# Designing a minibinder for the carbon storage regulator

The target was the carbon storage regulator from Planctomycetaceae.

Target sequence: MGWIRKESALLVLSRKTGESLLINDFQVTVGWIRFNKVQLVVSGVGDMLPVKQMLYMNEKIKVTTEIEIVVVNIRDEKVRVGITAPPGTAIQRL

Starting minibinder: GERFRVYVDPDDDDDDDDEARVTLRFMMRMARERARERGLNYYYYLLREAYEDDGILFEFELVS

This is the structural model for those sequences.
């Protein structure tokens, strides 16, 4: 299921290790999940190098200046993320 | 006060936790951090919950 953001509301969805989201042209992949932390890997278009970031619960990573991902919950080898993005942003599970 | 809308994918509801409770807990943590930054007491309370095509909508109001 894919989303086109119609407002700046928070979208909450979950991913397991190795699963990804596509946010416009940025891919966000769950590298690993631990007890209270997760690794997110952000890759973009062209020759952008992937950015690996370890996040504790409630911590955030900015994909762009306008697109932000927060770790909402980690449980049972699954991470829930909250995505804030401007209207028109395309979001898709991969 | 200020209102926030949160959409939750119903297809992710496969554990023991209620999505509403998880979302509210997260919103309350955000309110406490915002209050700490500004020296105020903020609370979110749930205005409504609705099932829409884009997911489960939770609408909160921030109150101080």
């Amino acid at each position: 299921m894919g989303w086109i953001r119609k407002e700046s509301a928070l979208l909450v969805l979950s991913r397991k290790t190795g699963e990804s989201l596509l946010i416009n042209d940025f891919q966000v992949t769950v590298g690993w999940i631990r007890f209270n932390k997760v690794q997110l890997v952000v890759s973009g278009v062209g020759d952008m190098l992937p950015v690996k970031q370890m996040l504790y619960m409630n911590e955030k990573i900015k994909v762009t200046t306008e697109i932000e991902i927060v770790v909402v919950n980690i449980r049972d080898e699954k991470v829930r993320v909250g995505i804030t993005a401007p209207p028109g942003t395309a979001i898709q599970r991969l | 006060g200020e209102r926030f809308r949160v959409y939750v994918d119903p297809d992710d509801d496969d554990d023991d936790d209620d999505e509403a409770r998880v979302t509210l807990r997260f919103m309350m943590r955000m309110a406490r951090e915002r209050a700490r930054e500004r020296g105020l007491n903020y609370y979110y309370y749930l205005l409504r919950e609705a099932y829409e095509d884009d997911g489960i909508l939770f609408e909160f109001e921030l109150v101080s």

Every structure and every effect on binding described here came from computation, with nothing measured in an experiment.

## The first strand and the acidic loop

V8I, in the binder's first strand, was predicted to disfavor binding. In the starting design, V8 rested against the target's V12. Isoleucine keeps valine's branched, hydrophobic character and adds one carbon, so the site may have had little room to spare. The mutant could not be placed reliably on the target, however, which left crowding as a guess. The starting sequence remained the working design.

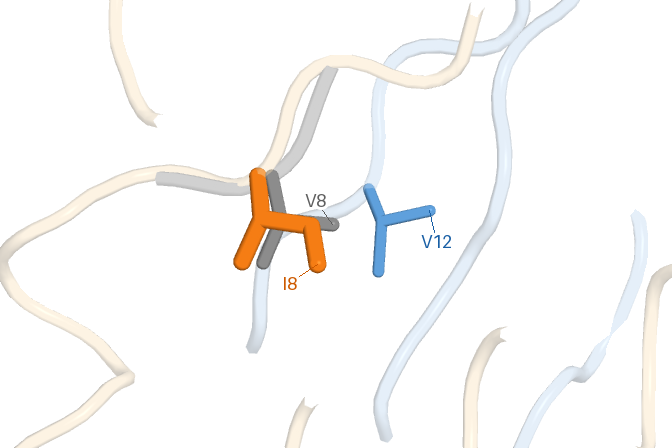
V8I beside target V12, with the old side chain in gray, the new one in orange and the target in blue. Each close-up shows one of several predicted models, with close polar atoms joined by dashes; some don't hold up in repeat predictions, and the text doesn't count them.

Next came D14E, in the binder's aspartate-rich loop, which tended to worsen predicted binding. D14 had formed a salt bridge with the target's K78. Glutamate offers the same charge on a longer arm, so reach may have mattered as well as charge. With no trustworthy model of the new complex, the fate of the bridge was unknown. D14 stayed.

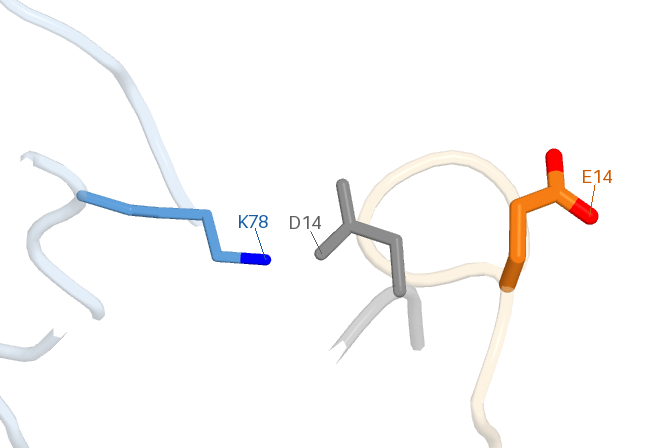
D14E with the target's K78.

The D9E mutant was set against the working design, and its computed binding was inferior. Binder D9, on the first strand, had touched the target's W3, made a backbone hydrogen bond with its V12 and formed a salt bridge with its R93. No dependable arrangement emerged for the mutant, so the contacts could not explain why this modest change was unfavorable. It was dropped.

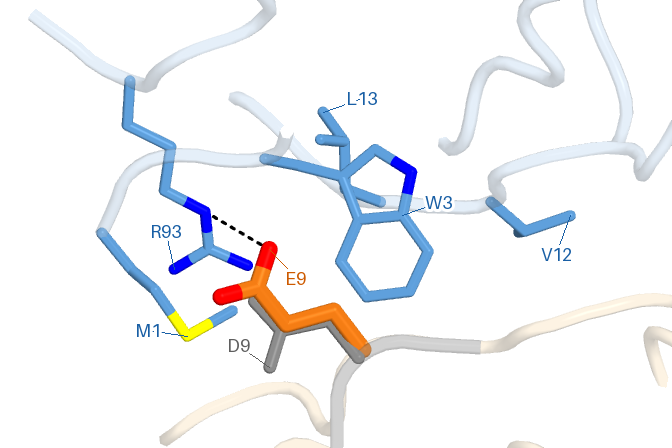
D9E among target residues M1, W3, V12, L13 and R93.

Together, R5A, D11S and D17V likely disfavored complex formation. Binder R5, on the first strand, had paired with the target's E7, and binder D17, in the first helix, with the target's R75. Loop residue D11 had only grazed the target's R93. Alanine and valine cannot form salt bridges, which suggested a cause, but the mutant's position on the target was uncertain and no single mutation could be blamed. None was kept.

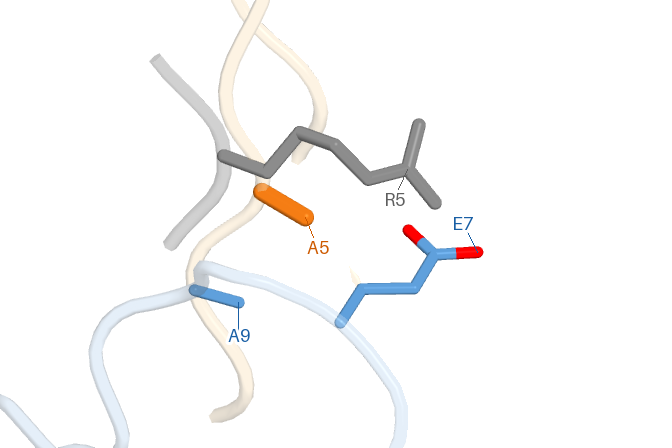
R5A with target residues E7 and A9.

Within the binder's loop, D12T was predicted to work against binding. D12 had nestled against the target's S14, hydrogen-bonded to it and made a salt bridge with the target's R93. Threonine can hydrogen-bond too, but it is uncharged and branches close to the backbone. Either difference might have mattered, and the mutant gave no reliable complex in which to tell them apart. The aspartate was retained.

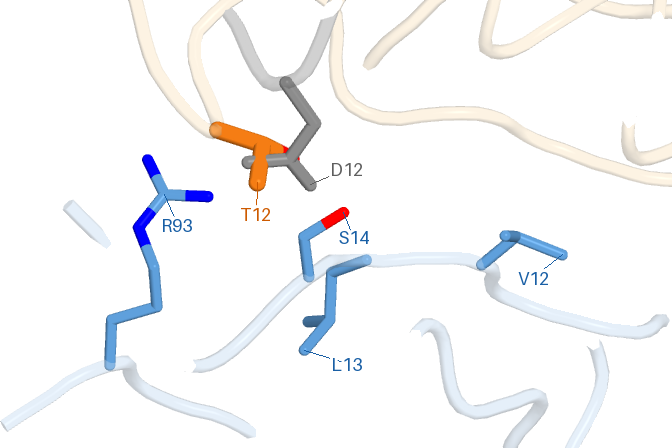
D12T alongside the target's V12, L13, S14 and R93.

## The helix and the strand pairing

Consider F26V, which tended to weaken modelled binding. From the binder's first helix, F26 had laid its ring against the target's V70 and V72. Valine is also hydrophobic but much shorter, and it plausibly could not cover that patch from the same backbone position. This remained an inference, since the mutant found no convincing placement. The working design kept F26.

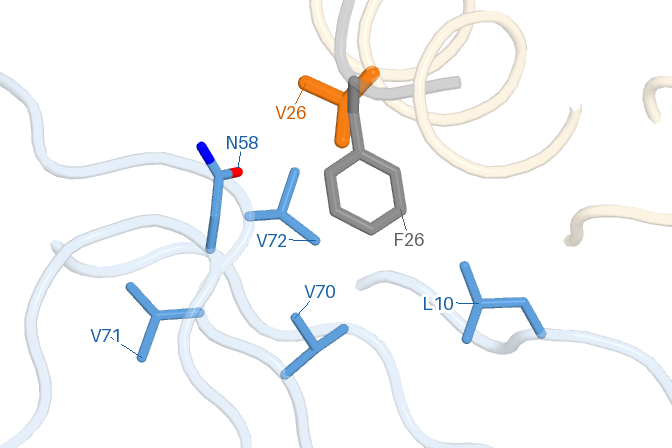
F26V with target residues L10, N58, V70, V71 and V72.

When the R5K mutant was compared with the working design, its predicted binding was superior. Like the arginine before it, lysine formed a salt bridge with the target's E7 while its backbone hydrogen-bonded to the target's L10. A positive side chain suits an acidic neighbor, but the unchanged contacts did not explain why lysine did better. R5K was carried forward.

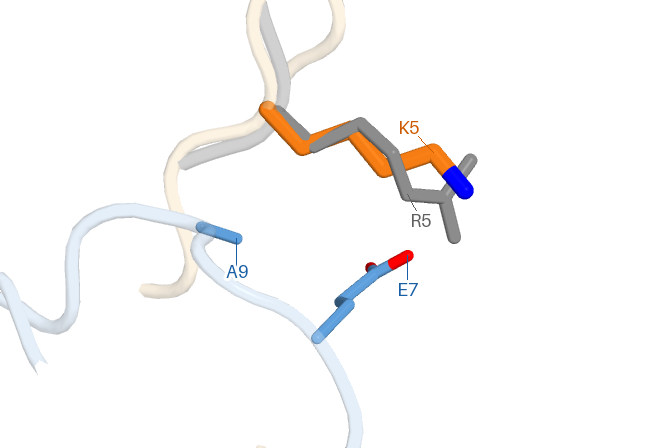
R5K next to the target's E7 and A9.

D16P likely favored complex formation, and by a large margin. Neither aspartate nor proline made a lasting contact with the target from this position early in the binder's first helix. Proline restricts the backbone and is often well tolerated at the start of a helix, so it may have helped set the shape of the preceding loop. It also removed one charge from a crowded run of aspartates.

The contacts changed elsewhere. Binder Y7 came against the target's W3, binder D9 gained a backbone hydrogen bond to the target's R93, and binder D11 formed a salt bridge with the target's R15. The bridge from binder D12 to target R93 disappeared, as did a backbone hydrogen bond from binder D54 to target W3. D16P joined the working design.

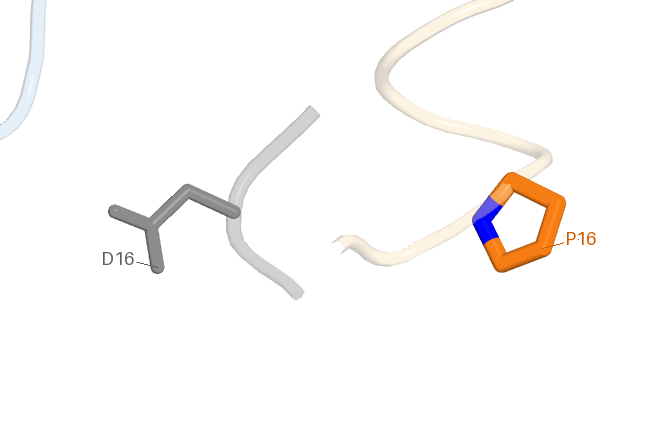
D16P, with the old binder overlaid on the new pose and no target residue near enough to draw.

The combination of D9L, M30Q and E49L in the binder was predicted to favor binding. At position 9, leucine gave up the salt bridge with the target's R93 but preserved the backbone hydrogen bonds to V12 and R93. It also settled against the target's L11 and L13, a natural match for a hydrophobic side chain.

The other two positions had made no consistent contact with the target. Afterward, Q30 in the helix just brushed the target's N58, and L49 in the second strand still had no steady partner. The new leucine packing was the most visible change, but the gain could be assigned only to the three mutations together. All three were carried forward.

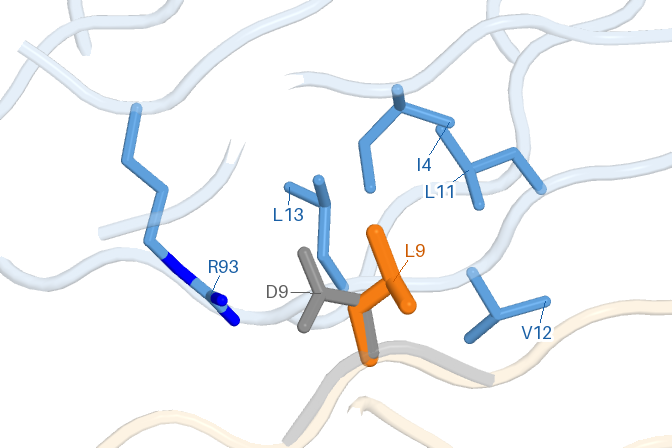
D9L among target residues I4, L11, V12, L13 and R93.

## The two flanks of the loop

Then came D18R, which tended to leave predicted binding about where it was. In the binder's helix, D18 had formed a salt bridge with the target's R75. Arginine bridged to the target's D76 instead, at the price of sitting near the positive R75 and R80. Binder E19 and V22 also gained packing against R80. The new attractions may have roughly offset the repulsion and the lost bridge. The working design kept D18.

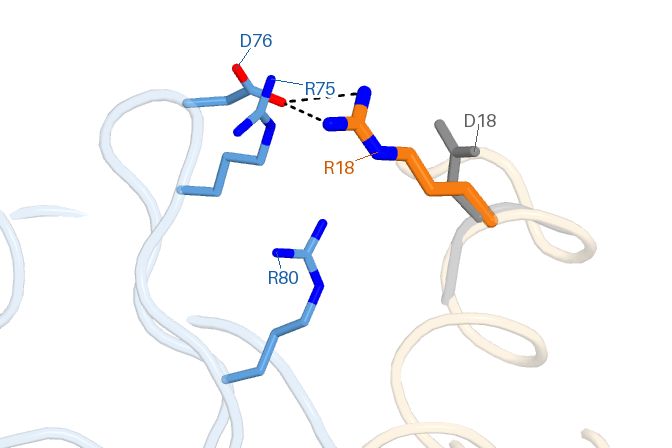
D18R with the target's R75, D76 and R80.

Set against the working design, the P10Q mutant was far inferior in computed binding. P10, where the binder's first strand gave way to the loop, had only lightly touched the target's R93. Glutamine made a backbone hydrogen bond to R93, while binder L9 lost its own and packed against that arginine instead.

Binder D11 lost its salt bridge with the target's R15, along with an unfavorable approach to the target's E19. Extra packing of binder F4 on target L10 and binder V8 on target V12 did not compensate. Proline's value probably lay in holding the loop's shape, and the mutation was dropped.

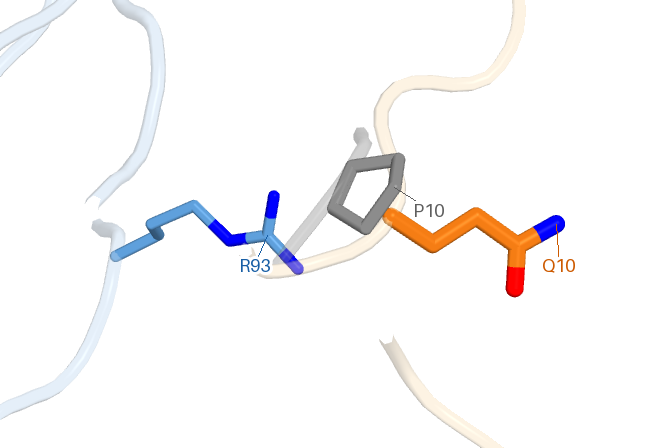
P10Q beside the target's R93.

P10R likely disfavored complex formation, also strongly. Arginine repeated much of the glutamine pattern: position 10 took over the backbone hydrogen bond to target R93 from binder L9, and binder D11 parted from the target's R15 and E19. D11 gained a hydrogen bond to the target's S14, and binder V8 and L9 added packing.

A neutral and a positive replacement had now caused similar rearrangements, which pointed to the missing proline ring more than to charge. P10 stayed.

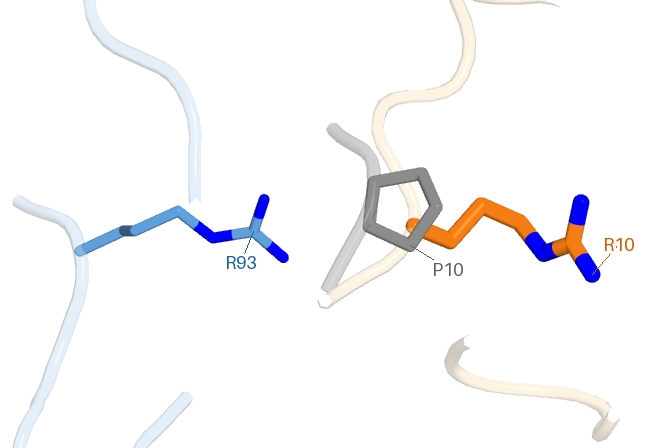
P10R beside the target's R93.

In the binder's helix, E19Y was predicted to disfavor binding sharply. This glutamate had formed salt bridges with both K78 and R80 of the target. Tyrosine lay against R80 and hydrogen-bonded to the target's S14, while binder D13 picked up a bridge to K78. Those contacts were apparently a poor exchange for one carboxylate serving two positive side chains. The glutamate was retained.

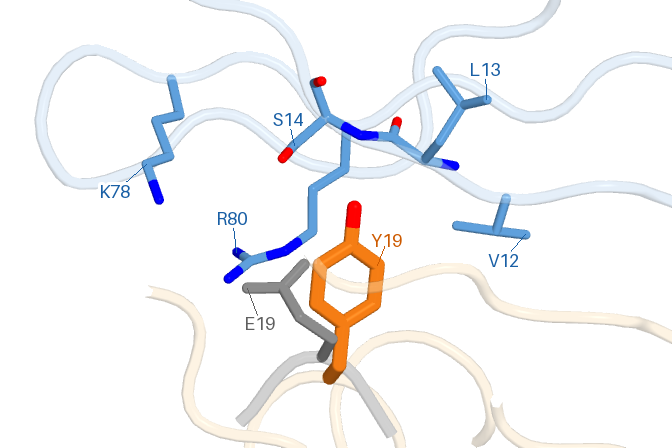
Binder mutation E19Y with target residues V12, L13, S14, K78 and R80.

Back on the first strand, L9P tended to make modelled binding much worse. Proline still touched the target's L11 and L13, and reached W3 as well, but leucine's backbone hydrogen bonds to the target's V12 and R93 were gone. Proline has no amide hydrogen to donate and fits poorly in a paired strand, which likely explained the cost.

The loop's contacts shifted too. Binder D11 lost its bridge to target R15 and its packing on R93. Gains that included a backbone hydrogen bond from binder P10 to target R93 and a bridge from binder D14 to target R80 did not make up the difference. L9 was kept.

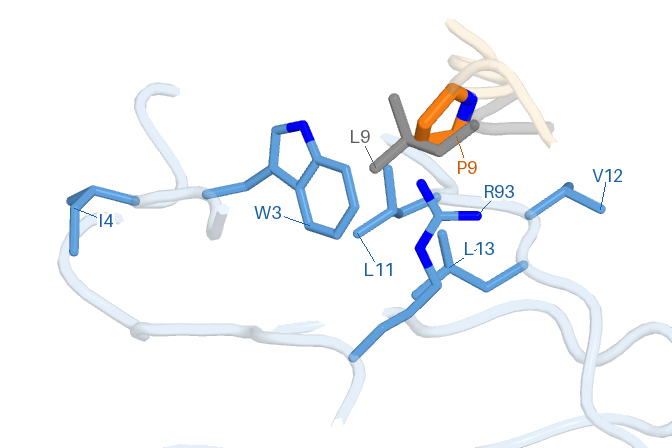
L9P among the target's W3, I4, L11, V12, L13 and R93.

## The loop's aspartates

The D14P mutant was weighed against the working design, and its predicted binding was far inferior. Binder D14 had by now been making a hydrogen bond to the target's S14 as well as the salt bridge to K78, and proline held on to neither. Two more bridges vanished, from binder D13 to target K16 and from binder E19 to target K78, although binder V8, P10 and V22 gained contacts.

Taken with the earlier D14E result, this suggested that the site favored aspartate's particular combination of charge and length. Proline may also have bent the loop unfavorably. The mutation was discarded.

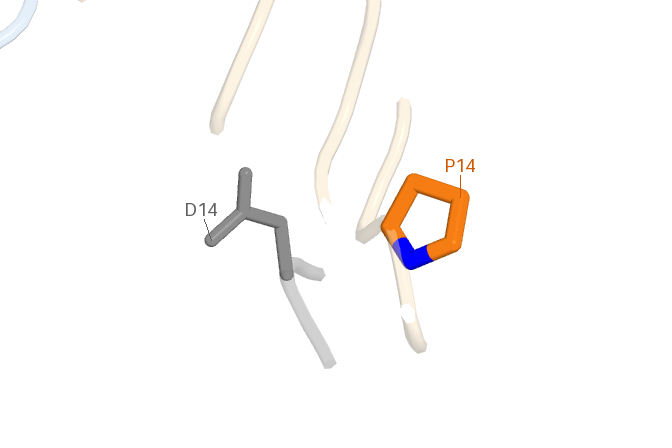
D14P, with the old binder superimposed on the new pose and no target residue close enough to show.

D11N likely disfavored complex formation. Binder D11 had bridged to the target's R15 and R93 and rested against R93, though it also lay near the target's negatively charged E19. Asparagine, similar in size but neutral, avoided that repulsion and hydrogen-bonded to the target's S14 and R15.

Further along, binder D18 lost its bridge to target R75, while binder E19 and V22 gained packing on target R80. The salt bridges seemed to be worth more than the hydrogen bonds and the relief from repulsion combined, and D11 stayed.

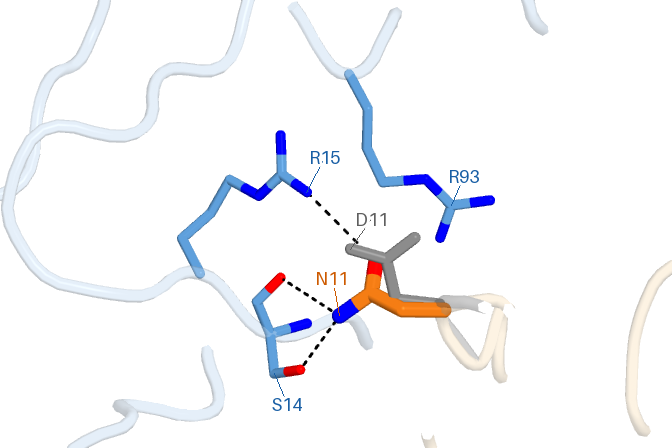
D11N with target residues S14, R15 and R93.

D13Q, in the same binder loop, was predicted to disfavor binding. The aspartate's salt bridge with the target's K16 became a hydrogen bond from glutamine, and binder D11 lost its bridge to the target's R93. Binder E19 and V22 again gained packing against target R80. As at position 11, a neutral amide appeared to be an incomplete substitute for a negative charge facing a basic residue. The mutation was not kept.

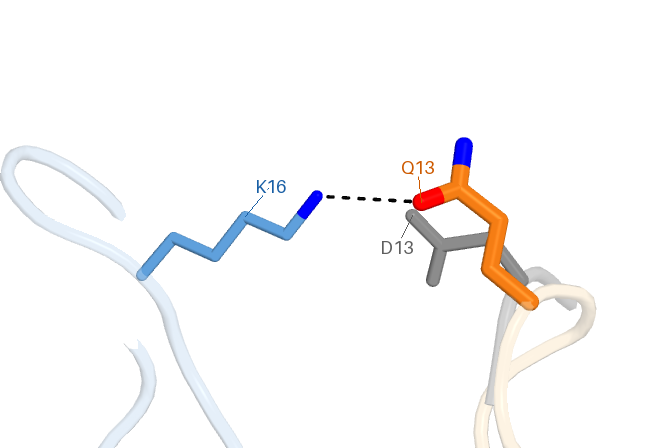
D13Q beside the target's K16.

## The interface as a whole

The best design overall carried R5K, D9L, D16P, M30Q and E49L. Its predicted binding was far better than that of the starting design, and its interface was modelled with confidence.

Final sequence: GERFKVYVLPDDDDDPDDEARVTLRFMMRQARERARERGLNYYYYLLRLAYEDDGILFEFELVS

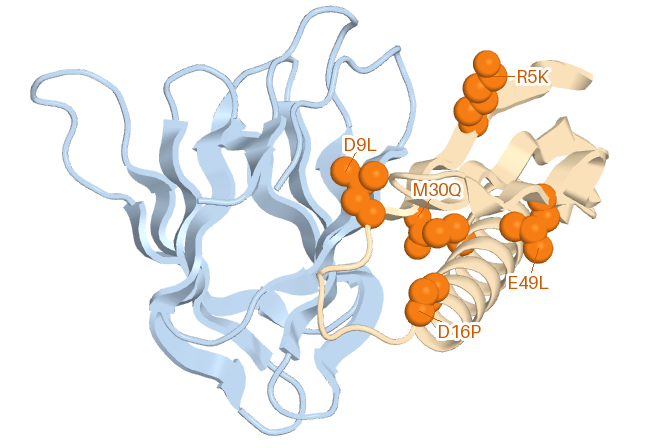
The final complex, with the target in pale blue, the binder in pale orange and the side chains that differ from the start as orange spheres.

The predictions favored a binder whose first strand paired with the target's L10 and V12 through the backbones of K5, Y7 and L9. Lysine was preferred to arginine opposite the target's E7. Leucine at position 9 fitted against the target's L11 and L13, though its benefit was seen only alongside two other mutations.

Beyond the strand, they favored acidic side chains facing the target's basic ones: binder D11 with R15 and R93, D13 with K16, D14 with K78, and E19 with K78 and R80. Binder D18, opposite target R75, was more forgiving and tolerated arginine. Further along the helix, the large ring of F26 covered the target's V70 and V72. Binder V22 touched target N73 and binder R29 hydrogen-bonded to target N58 and V72, though neither binder position was varied.

Proline was favored at binder positions 10 and 16, flanking the loop, despite making little or no direct contact. The predictions argued against proline at 9 or 14, where it removed hydrogen bonds, and against neutral replacements at 11, 13 and 19 or a small side chain at 26. In the starting design, they also disfavored D12T and even the conservative lengthening of V8, D9 or D14.